The target is a ribosomal protein S18 acetylase RimI-like enzyme from Sphingobacterium.

Target sequence: MDYITIERIGLSRQDEVIAYVLKARKELFPGLDHDRLPVDLSAFQATYIEDKQGAFLVGRNTRGDIVAAIGMLRYDGRFPFLKFRQDDAVEIVRLYVDKRYRRQGLGLKLFHALQDIARHQGVKTFYLHTHPFLSGALAFWTICGFRELVTKIHGDFETIHMLNSDLDVQVLH

Starting minibinder: GEFDDLPGFEAYSDSDEFILWWIMRHADPGDEDAAKAIRYARLYSETRDPRYYRLMMFYFERFLAKRRAARQ

All structures and outcomes here are computed predictions, and none has been tested by experiment.

The first step mutates serine 45 of the binder to arginine. The serine, in the second helix, forms a backbone hydrogen bond with target Val39. The result is a large predicted loss. The variant cannot be placed reliably, perhaps because a long side chain crowds this close backbone approach, so the starting sequence remains the working design.

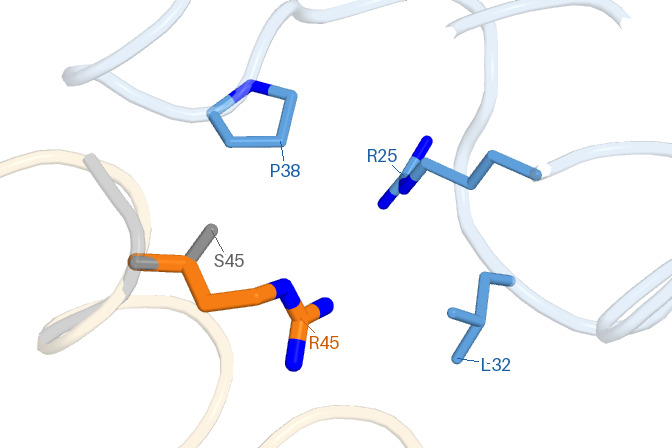
Serine 45 to arginine near target Arg25, Leu32 and Pro38, with the old side chain gray, the new one orange and target residues blue. In every panel, a dashed line is a polar contact in that particular model; some don't hold up in repeat predictions, and the text doesn't count them.

Step two changes isoleucine 19 to glutamate, leucine 20 to lysine and arginine 67 to methionine. The original residues touch target Phe157, Leu32 and Asp156, respectively, the arginine through a salt bridge. The combination is predicted to be strongly deleterious and is discarded. No dependable complex emerges, plausibly because charged groups now face hydrophobic partners while an ion pair disappears.

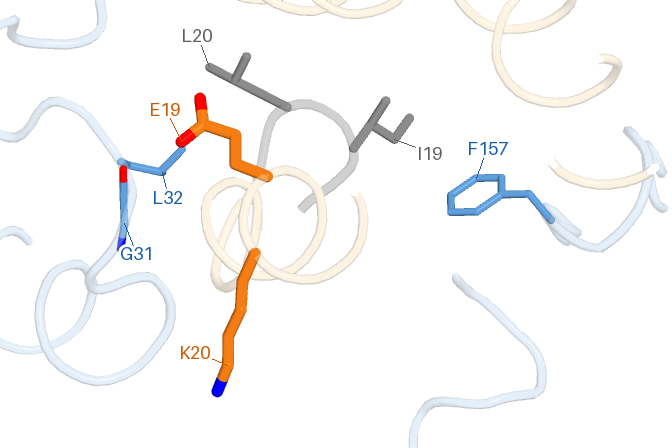
Isoleucine 19 to glutamate and leucine 20 to lysine, overlaid on the earlier pose near target Gly31, Leu32 and Phe157.

Step three combines glutamate 2 to glutamine, arginine 48 to glutamate and arginine 71 to alanine. Binder Glu2 lies near the like-charged target Asp156, with which Arg71 pairs. Binder Arg48 rests against target Val39 and Leu73 and bridges to Asp76 and Glu91. A large predicted loss rules the set out. The pose is uncertain, but placing a glutamate between acidic residues is a likely contributor.

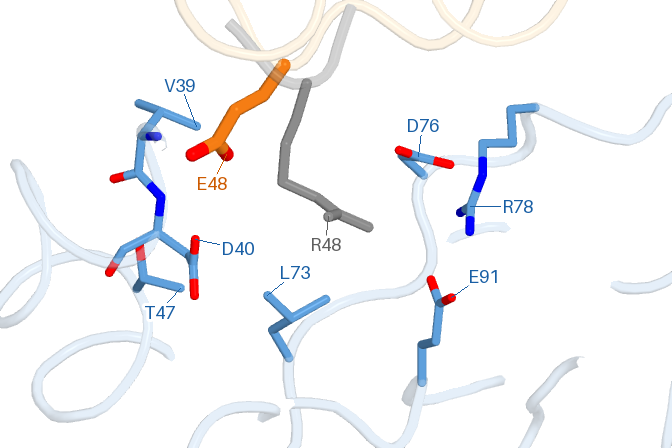
Arginine 48 to glutamate, overlaid on the earlier pose near target Val39, Asp76, Arg78 and Glu91.

Next come tyrosine 12 to phenylalanine, aspartate 16 to glycine and tyrosine 53 to arginine. Binder Tyr12 contacts target Leu95 and Leu134, Asp16 bonds to target Arg78 and His129, and Tyr53 lies against target Arg78 and Phe79. This variant is predicted to be highly deleterious and is dropped. It has no trustworthy pose. Glycine may loosen the first helix, and the new arginine may repel target Arg78.

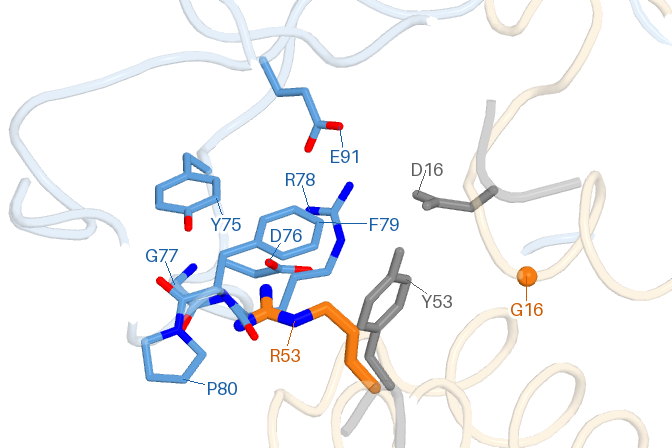
Tyrosine 53 to arginine and aspartate 16 to glycine, overlaid on the earlier pose near target Arg78, Phe79 and Glu91.

Step five mutates alanine 11, a binder loop residue touching target Tyr96, to tyrosine. The predicted gain is large, and this becomes the working design. The tyrosine settles against target Arg102, while binder Glu10 leaves that arginine and binder Leu6 leaves target Leu134. An aromatic ring offers arginine a broad surface that alanine lacks, which probably helps anchor the rearranged loop.

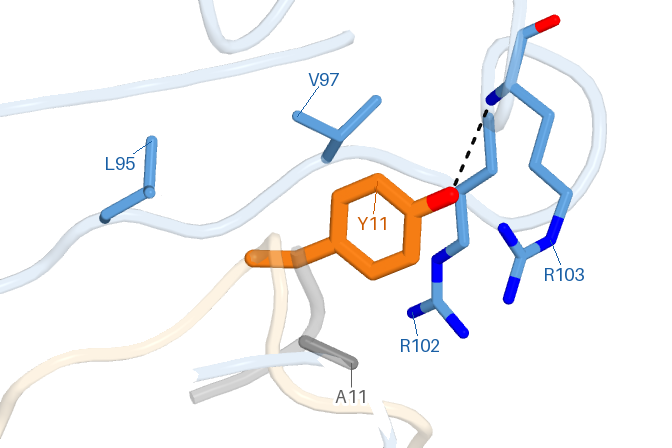
Alanine 11 to tyrosine near target Leu95, Val97, Arg102 and Arg103, with the old binder overlaid on the new pose.

Step six introduces phenylalanine 9 to tyrosine, glutamate 17 to serine and tyrosine 53 to proline. Binder Phe9 contacts target Leu28, Leu134 and Ser135, Glu17 pairs with target Arg25 and Arg94, and Tyr53 covers target Arg78 and Phe79. A predicted loss leaves the working design unchanged. Tyr9 now touches target Leu134 and Ala137, Ser17 trades its salt bridges for a hydrogen bond to target Arg25, and Pro53 misses target Phe79. Weaker charge pairing and a proline in a helix could both contribute.

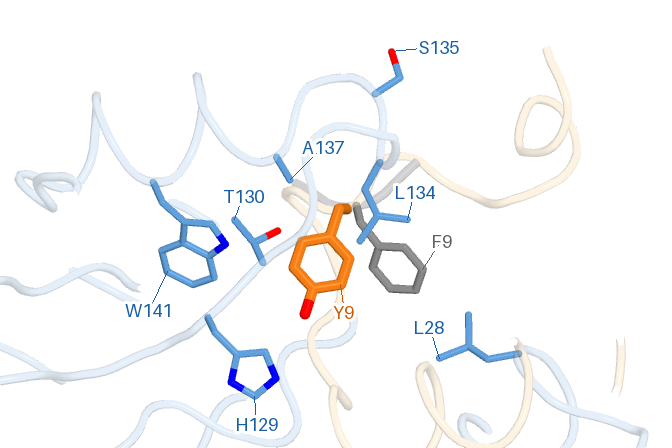
Phenylalanine 9 to tyrosine near target Leu28, Leu134, Ser135 and Ala137.

Step seven tries glutamate 46 to aspartate, arginine 48 to valine and tyrosine 53 to tryptophan. Binder Glu46 pairs with target Arg36, Arg48 with target Asp76 and Glu91, and Tyr53 meets target Arg78 and Phe79. The mutations bring a large predicted loss and are set aside. Asp46 and Trp53 retain their partners, but Val48 reaches only target Val39. Binder Tyr44 and Pro50 also lose contacts, suggesting that the region around target Asp76 and Arg78 loosens.

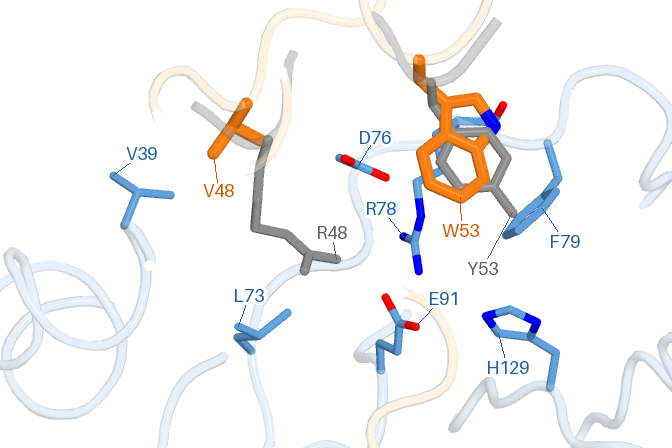
Arginine 48 to valine and tyrosine 53 to tryptophan near target Val39, Asp76, Arg78, Phe79 and Glu91.

In step eight, the mutations are glutamate 10 to phenylalanine, phenylalanine 18 to valine and arginine 48 to tyrosine. Binder Glu10 pairs with target Arg103, Phe18 sits among target Phe29, His131 and Phe133, and Arg48 bridges to target Asp76 and Glu91. The set is predicted to be neutral and is not kept. The binder shifts: Phe10 meets target Leu95, Val18 loses target Phe29, and Tyr48 touches target Val39 and hydrogen-bonds to Asp40. These new contacts may offset the missing salt bridges.

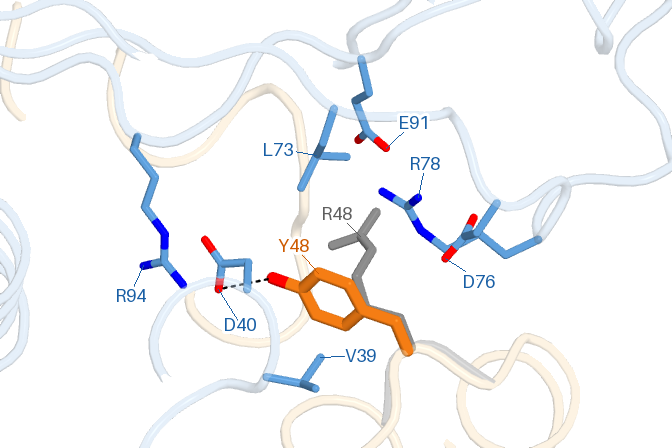
Arginine 48 to tyrosine near target Val39, Asp40, Asp76 and Glu91.

Step nine changes tyrosine 12 to aspartate, serine 45 to tyrosine and arginine 67 to asparagine. Binder Tyr12 now leans on target Leu28 and Phe29, Ser45 bonds to target Val39, and Arg67 pairs with target Asp156. The variant is predicted to be strongly deleterious and is rejected. Asp12 and Tyr45 keep those contacts, but Asn67 disengages, and binder Phe3, Tyr44 and Pro50 lose interactions. A charge against hydrophobic residues and added bulk at position 45 are both plausible causes.

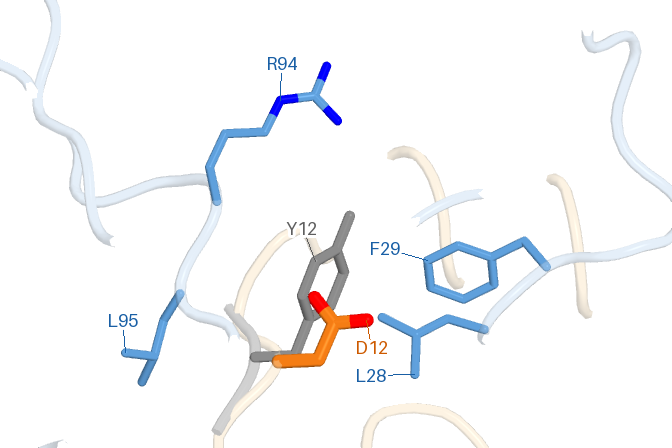
Tyrosine 12 to aspartate near target Leu28, Phe29, Arg94 and Leu95.

Step ten combines tyrosine 12 to phenylalanine, glutamate 17 to aspartate and lysine 66 to arginine. Binder Tyr12 touches target Leu28 and Phe29, Glu17 pairs with target Arg25 and Arg94, and Lys66 has no stable partner. With no predicted change, the working design stands. Phe12 only grazes target Leu95, and Arg66 remains unengaged. Asp17 keeps its salt bridges and adds contact with target Leu32, so either acid appears to fit.

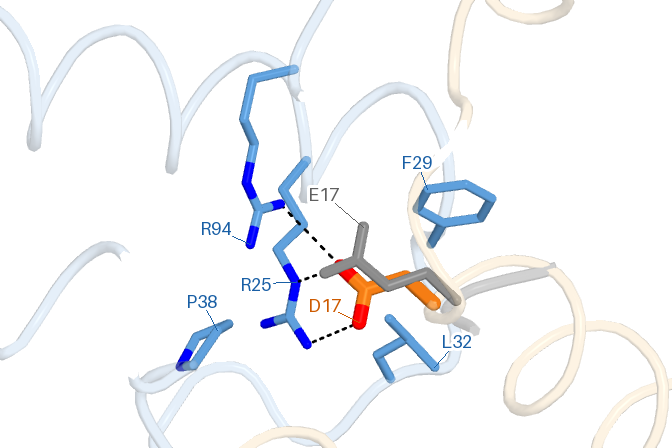
Glutamate 17 to aspartate near target Arg25, Phe29, Leu32 and Arg94.

Step eleven again takes glutamate 17 to aspartate, now with arginine 42 to tyrosine and arginine 54 to glutamine. Binder Glu17 pairs with target Arg25 and Arg94, Arg42 brushes target Asp33 and Arg36, and Arg54 has no lasting contact. The combination is predicted to be beneficial and becomes the working design. Asp17 preserves its salt bridges, Tyr42 lies against target Arg36 and bonds to the Asp33 backbone, and Gln54 bonds to the target Arg78 backbone. Replacing positive charges near target arginines with neutral hydrogen-bonding groups probably helps, though no mutation is isolated.

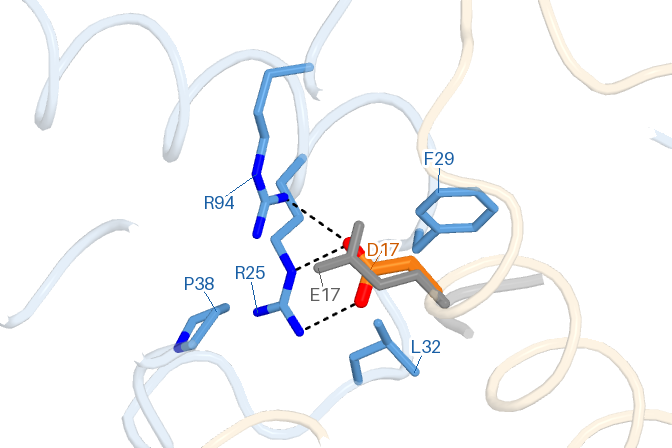
Glutamate 17 to aspartate beside target Arg25, Leu32, Pro38 and Arg94.

Step twelve mutates phenylalanine 3, which rests on target Phe133, to methionine. The mutation is predicted to be neutral and is not adopted. Methionine keeps that contact, suggesting that a hydrophobic side chain suffices without a ring.

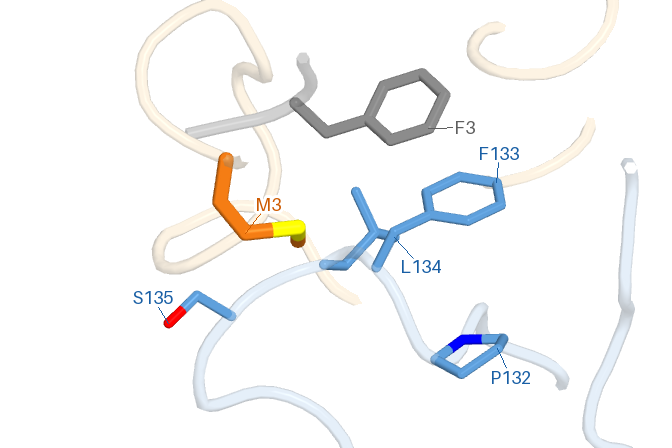
Phenylalanine 3 to methionine near target Phe133 and Leu134, with the old binder overlaid on the new pose.

Step thirteen changes methionine 24, in light contact with target Gly31 and Leu32, to glutamate. There is no predicted gain or loss, and methionine stays. The glutamate makes the same glancing contacts, so this position is probably peripheral enough to tolerate a charge.

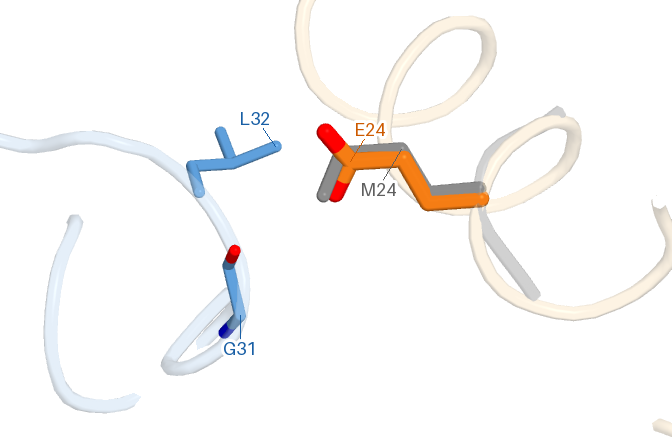
Methionine 24 to glutamate near target Gly31 and Leu32.

Step fourteen takes phenylalanine 9, which touches target Leu134, to methionine. The predicted effect is neutral, leaving the working design as it is. Methionine merely skims target Ser135, implying that the ring's contact contributes little.

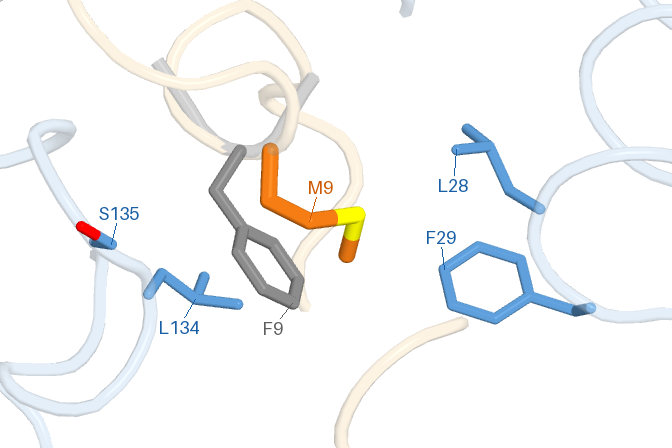
Phenylalanine 9 to methionine near target Leu28, Phe29, Leu134 and Ser135.

Step fifteen brings glutamate 10 to proline, tyrosine 12 to serine and phenylalanine 18 to isoleucine. Binder Glu10 pairs with target Arg103, Tyr12 touches target Leu28 and Phe29, and Phe18 nestles among target Phe29, His131, Phe133, Leu134 and Phe157. These mutations are predicted to be neutral and are not retained. Pro10 meets target Leu95 and Phe140, Ser12 bonds to the Leu95 backbone, and Ile18 keeps the ring's partners. The loop appears able to exchange one set of contacts for another.

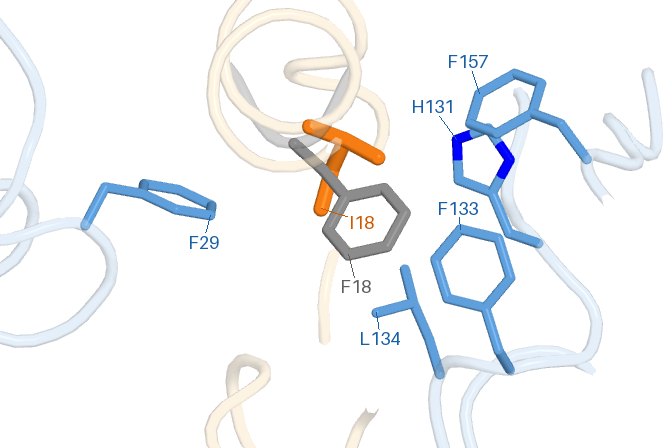
Phenylalanine 18 to isoleucine among target Phe29, His131, Phe133, Leu134 and Phe157.

Step sixteen tests phenylalanine 9 to leucine, arginine 67 to tyrosine and arginine 71 to histidine. Binder Phe9 touches target Leu134, and both arginines pair with target Asp156. No real change is predicted, so the working design holds. Leu9 and Tyr67 make only faint contacts, and His71 has no stable partner. The salt bridges to target Asp156 seem dispensable, perhaps because water competes for them.

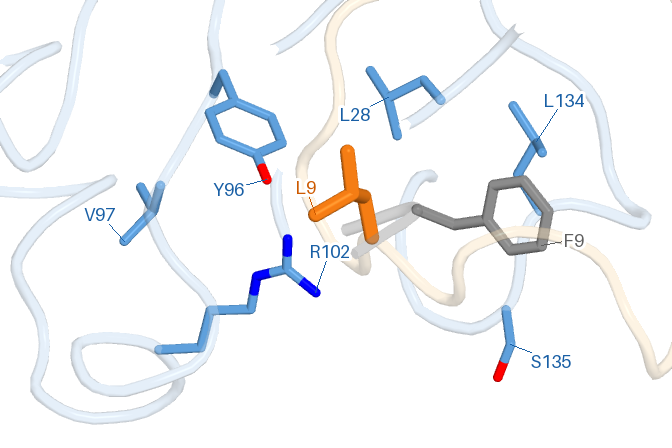
Phenylalanine 9 to leucine near target Leu28, Tyr96, Leu134 and Ser135.

Step seventeen mutates arginine 71, a salt-bridge partner of target Asp156, to leucine. This is predicted to be neutral and is not carried forward. Leucine hardly reaches the aspartate, while binder Arg67 lies against it and may compensate.

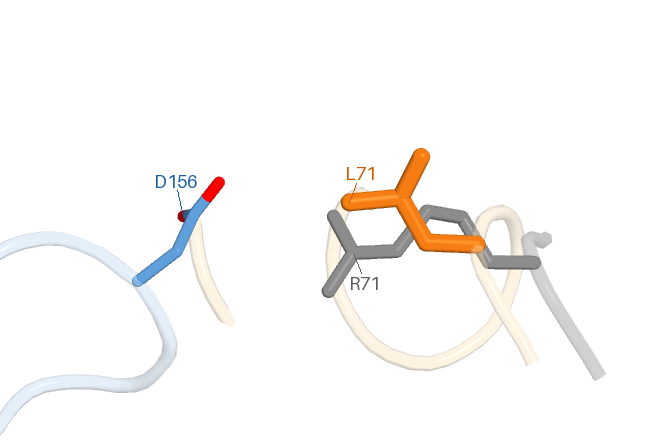
Arginine 71 to leucine near target Asp156.

Step eighteen combines glutamate 10 to tryptophan, tyrosine 12 to serine and aspartate 14 to alanine. Binder Glu10 and Asp14 pair with target Arg103 and Arg94, respectively, and Tyr12 contacts target Leu28 and Phe29. The predicted outcome is neutral, and the variant is not kept. Trp10 spreads across target Leu95, Val97, Arg102 and Phe140, Ser12 meets target Trp141, and Ala14 disengages. Binder Asp17 also loses target Arg94, so new hydrophobic contact may simply balance lost charge pairing.

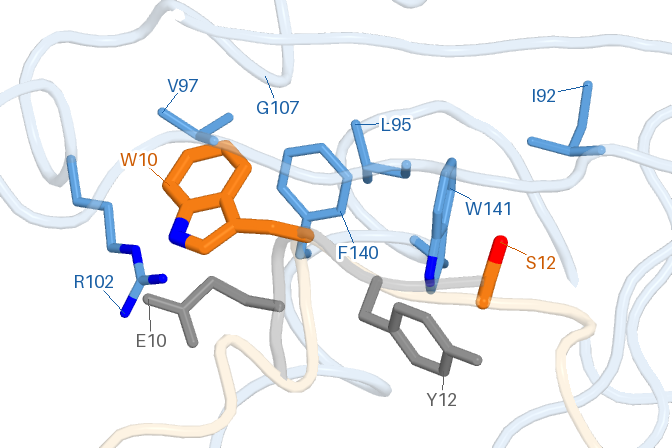
Glutamate 10 to tryptophan and tyrosine 12 to serine near target Leu95, Arg102, Phe140 and Trp141, with the old binder overlaid on the new pose.

The best design overall comes from step eleven and carries alanine 11 to tyrosine, glutamate 17 to aspartate, arginine 42 to tyrosine and arginine 54 to glutamine. It shows a large predicted gain over the start, with a confidently modelled interface.

Final sequence: GEFDDLPGFEYYSDSDDFILWWIMRHADPGDEDAAKAIRYAYLYSETRDPRYYQLMMFYFERFLAKRRAARQ

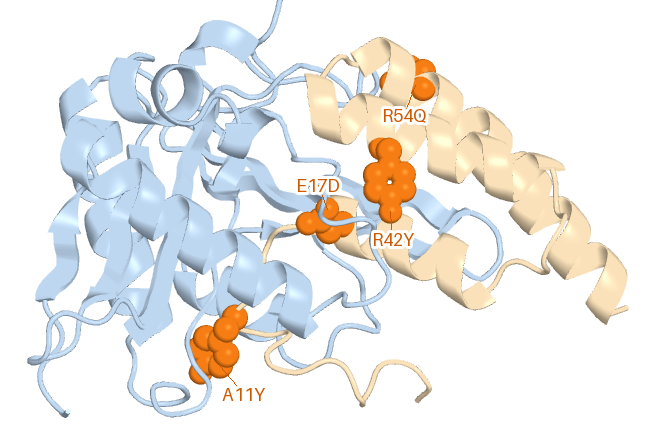
The final complex, with the target pale blue, the binder pale orange and mutated side chains shown as orange spheres.

Against this target, the predictions most clearly favor tyrosine at binder position 11, beside target Arg102. They also favor an acid at 17 for target Arg25 and Arg94, together with neutral hydrogen-bonding residues at 42 and 54. Hydrophobic side chains at binder positions 18 to 20 suit target Phe29, Leu32, Phe133 and Phe157. Around target Asp76, Arg78 and Glu91, the favored designs keep Asp16, Tyr44, Arg48 and Tyr53, although tyrosine at 48 is tolerated in a shifted pose. Binder positions 3, 9, 10, 24, 67 and 71 appear more permissive.

The predictions argue against replacing the small Ser45 with arginine, and probably with other bulky residues. On the weaker evidence of combined mutations, they also disfavor charges at 19 and 20, aspartate at 12, glycine at 16, glutamate or valine at 48, and arginine or proline at 53.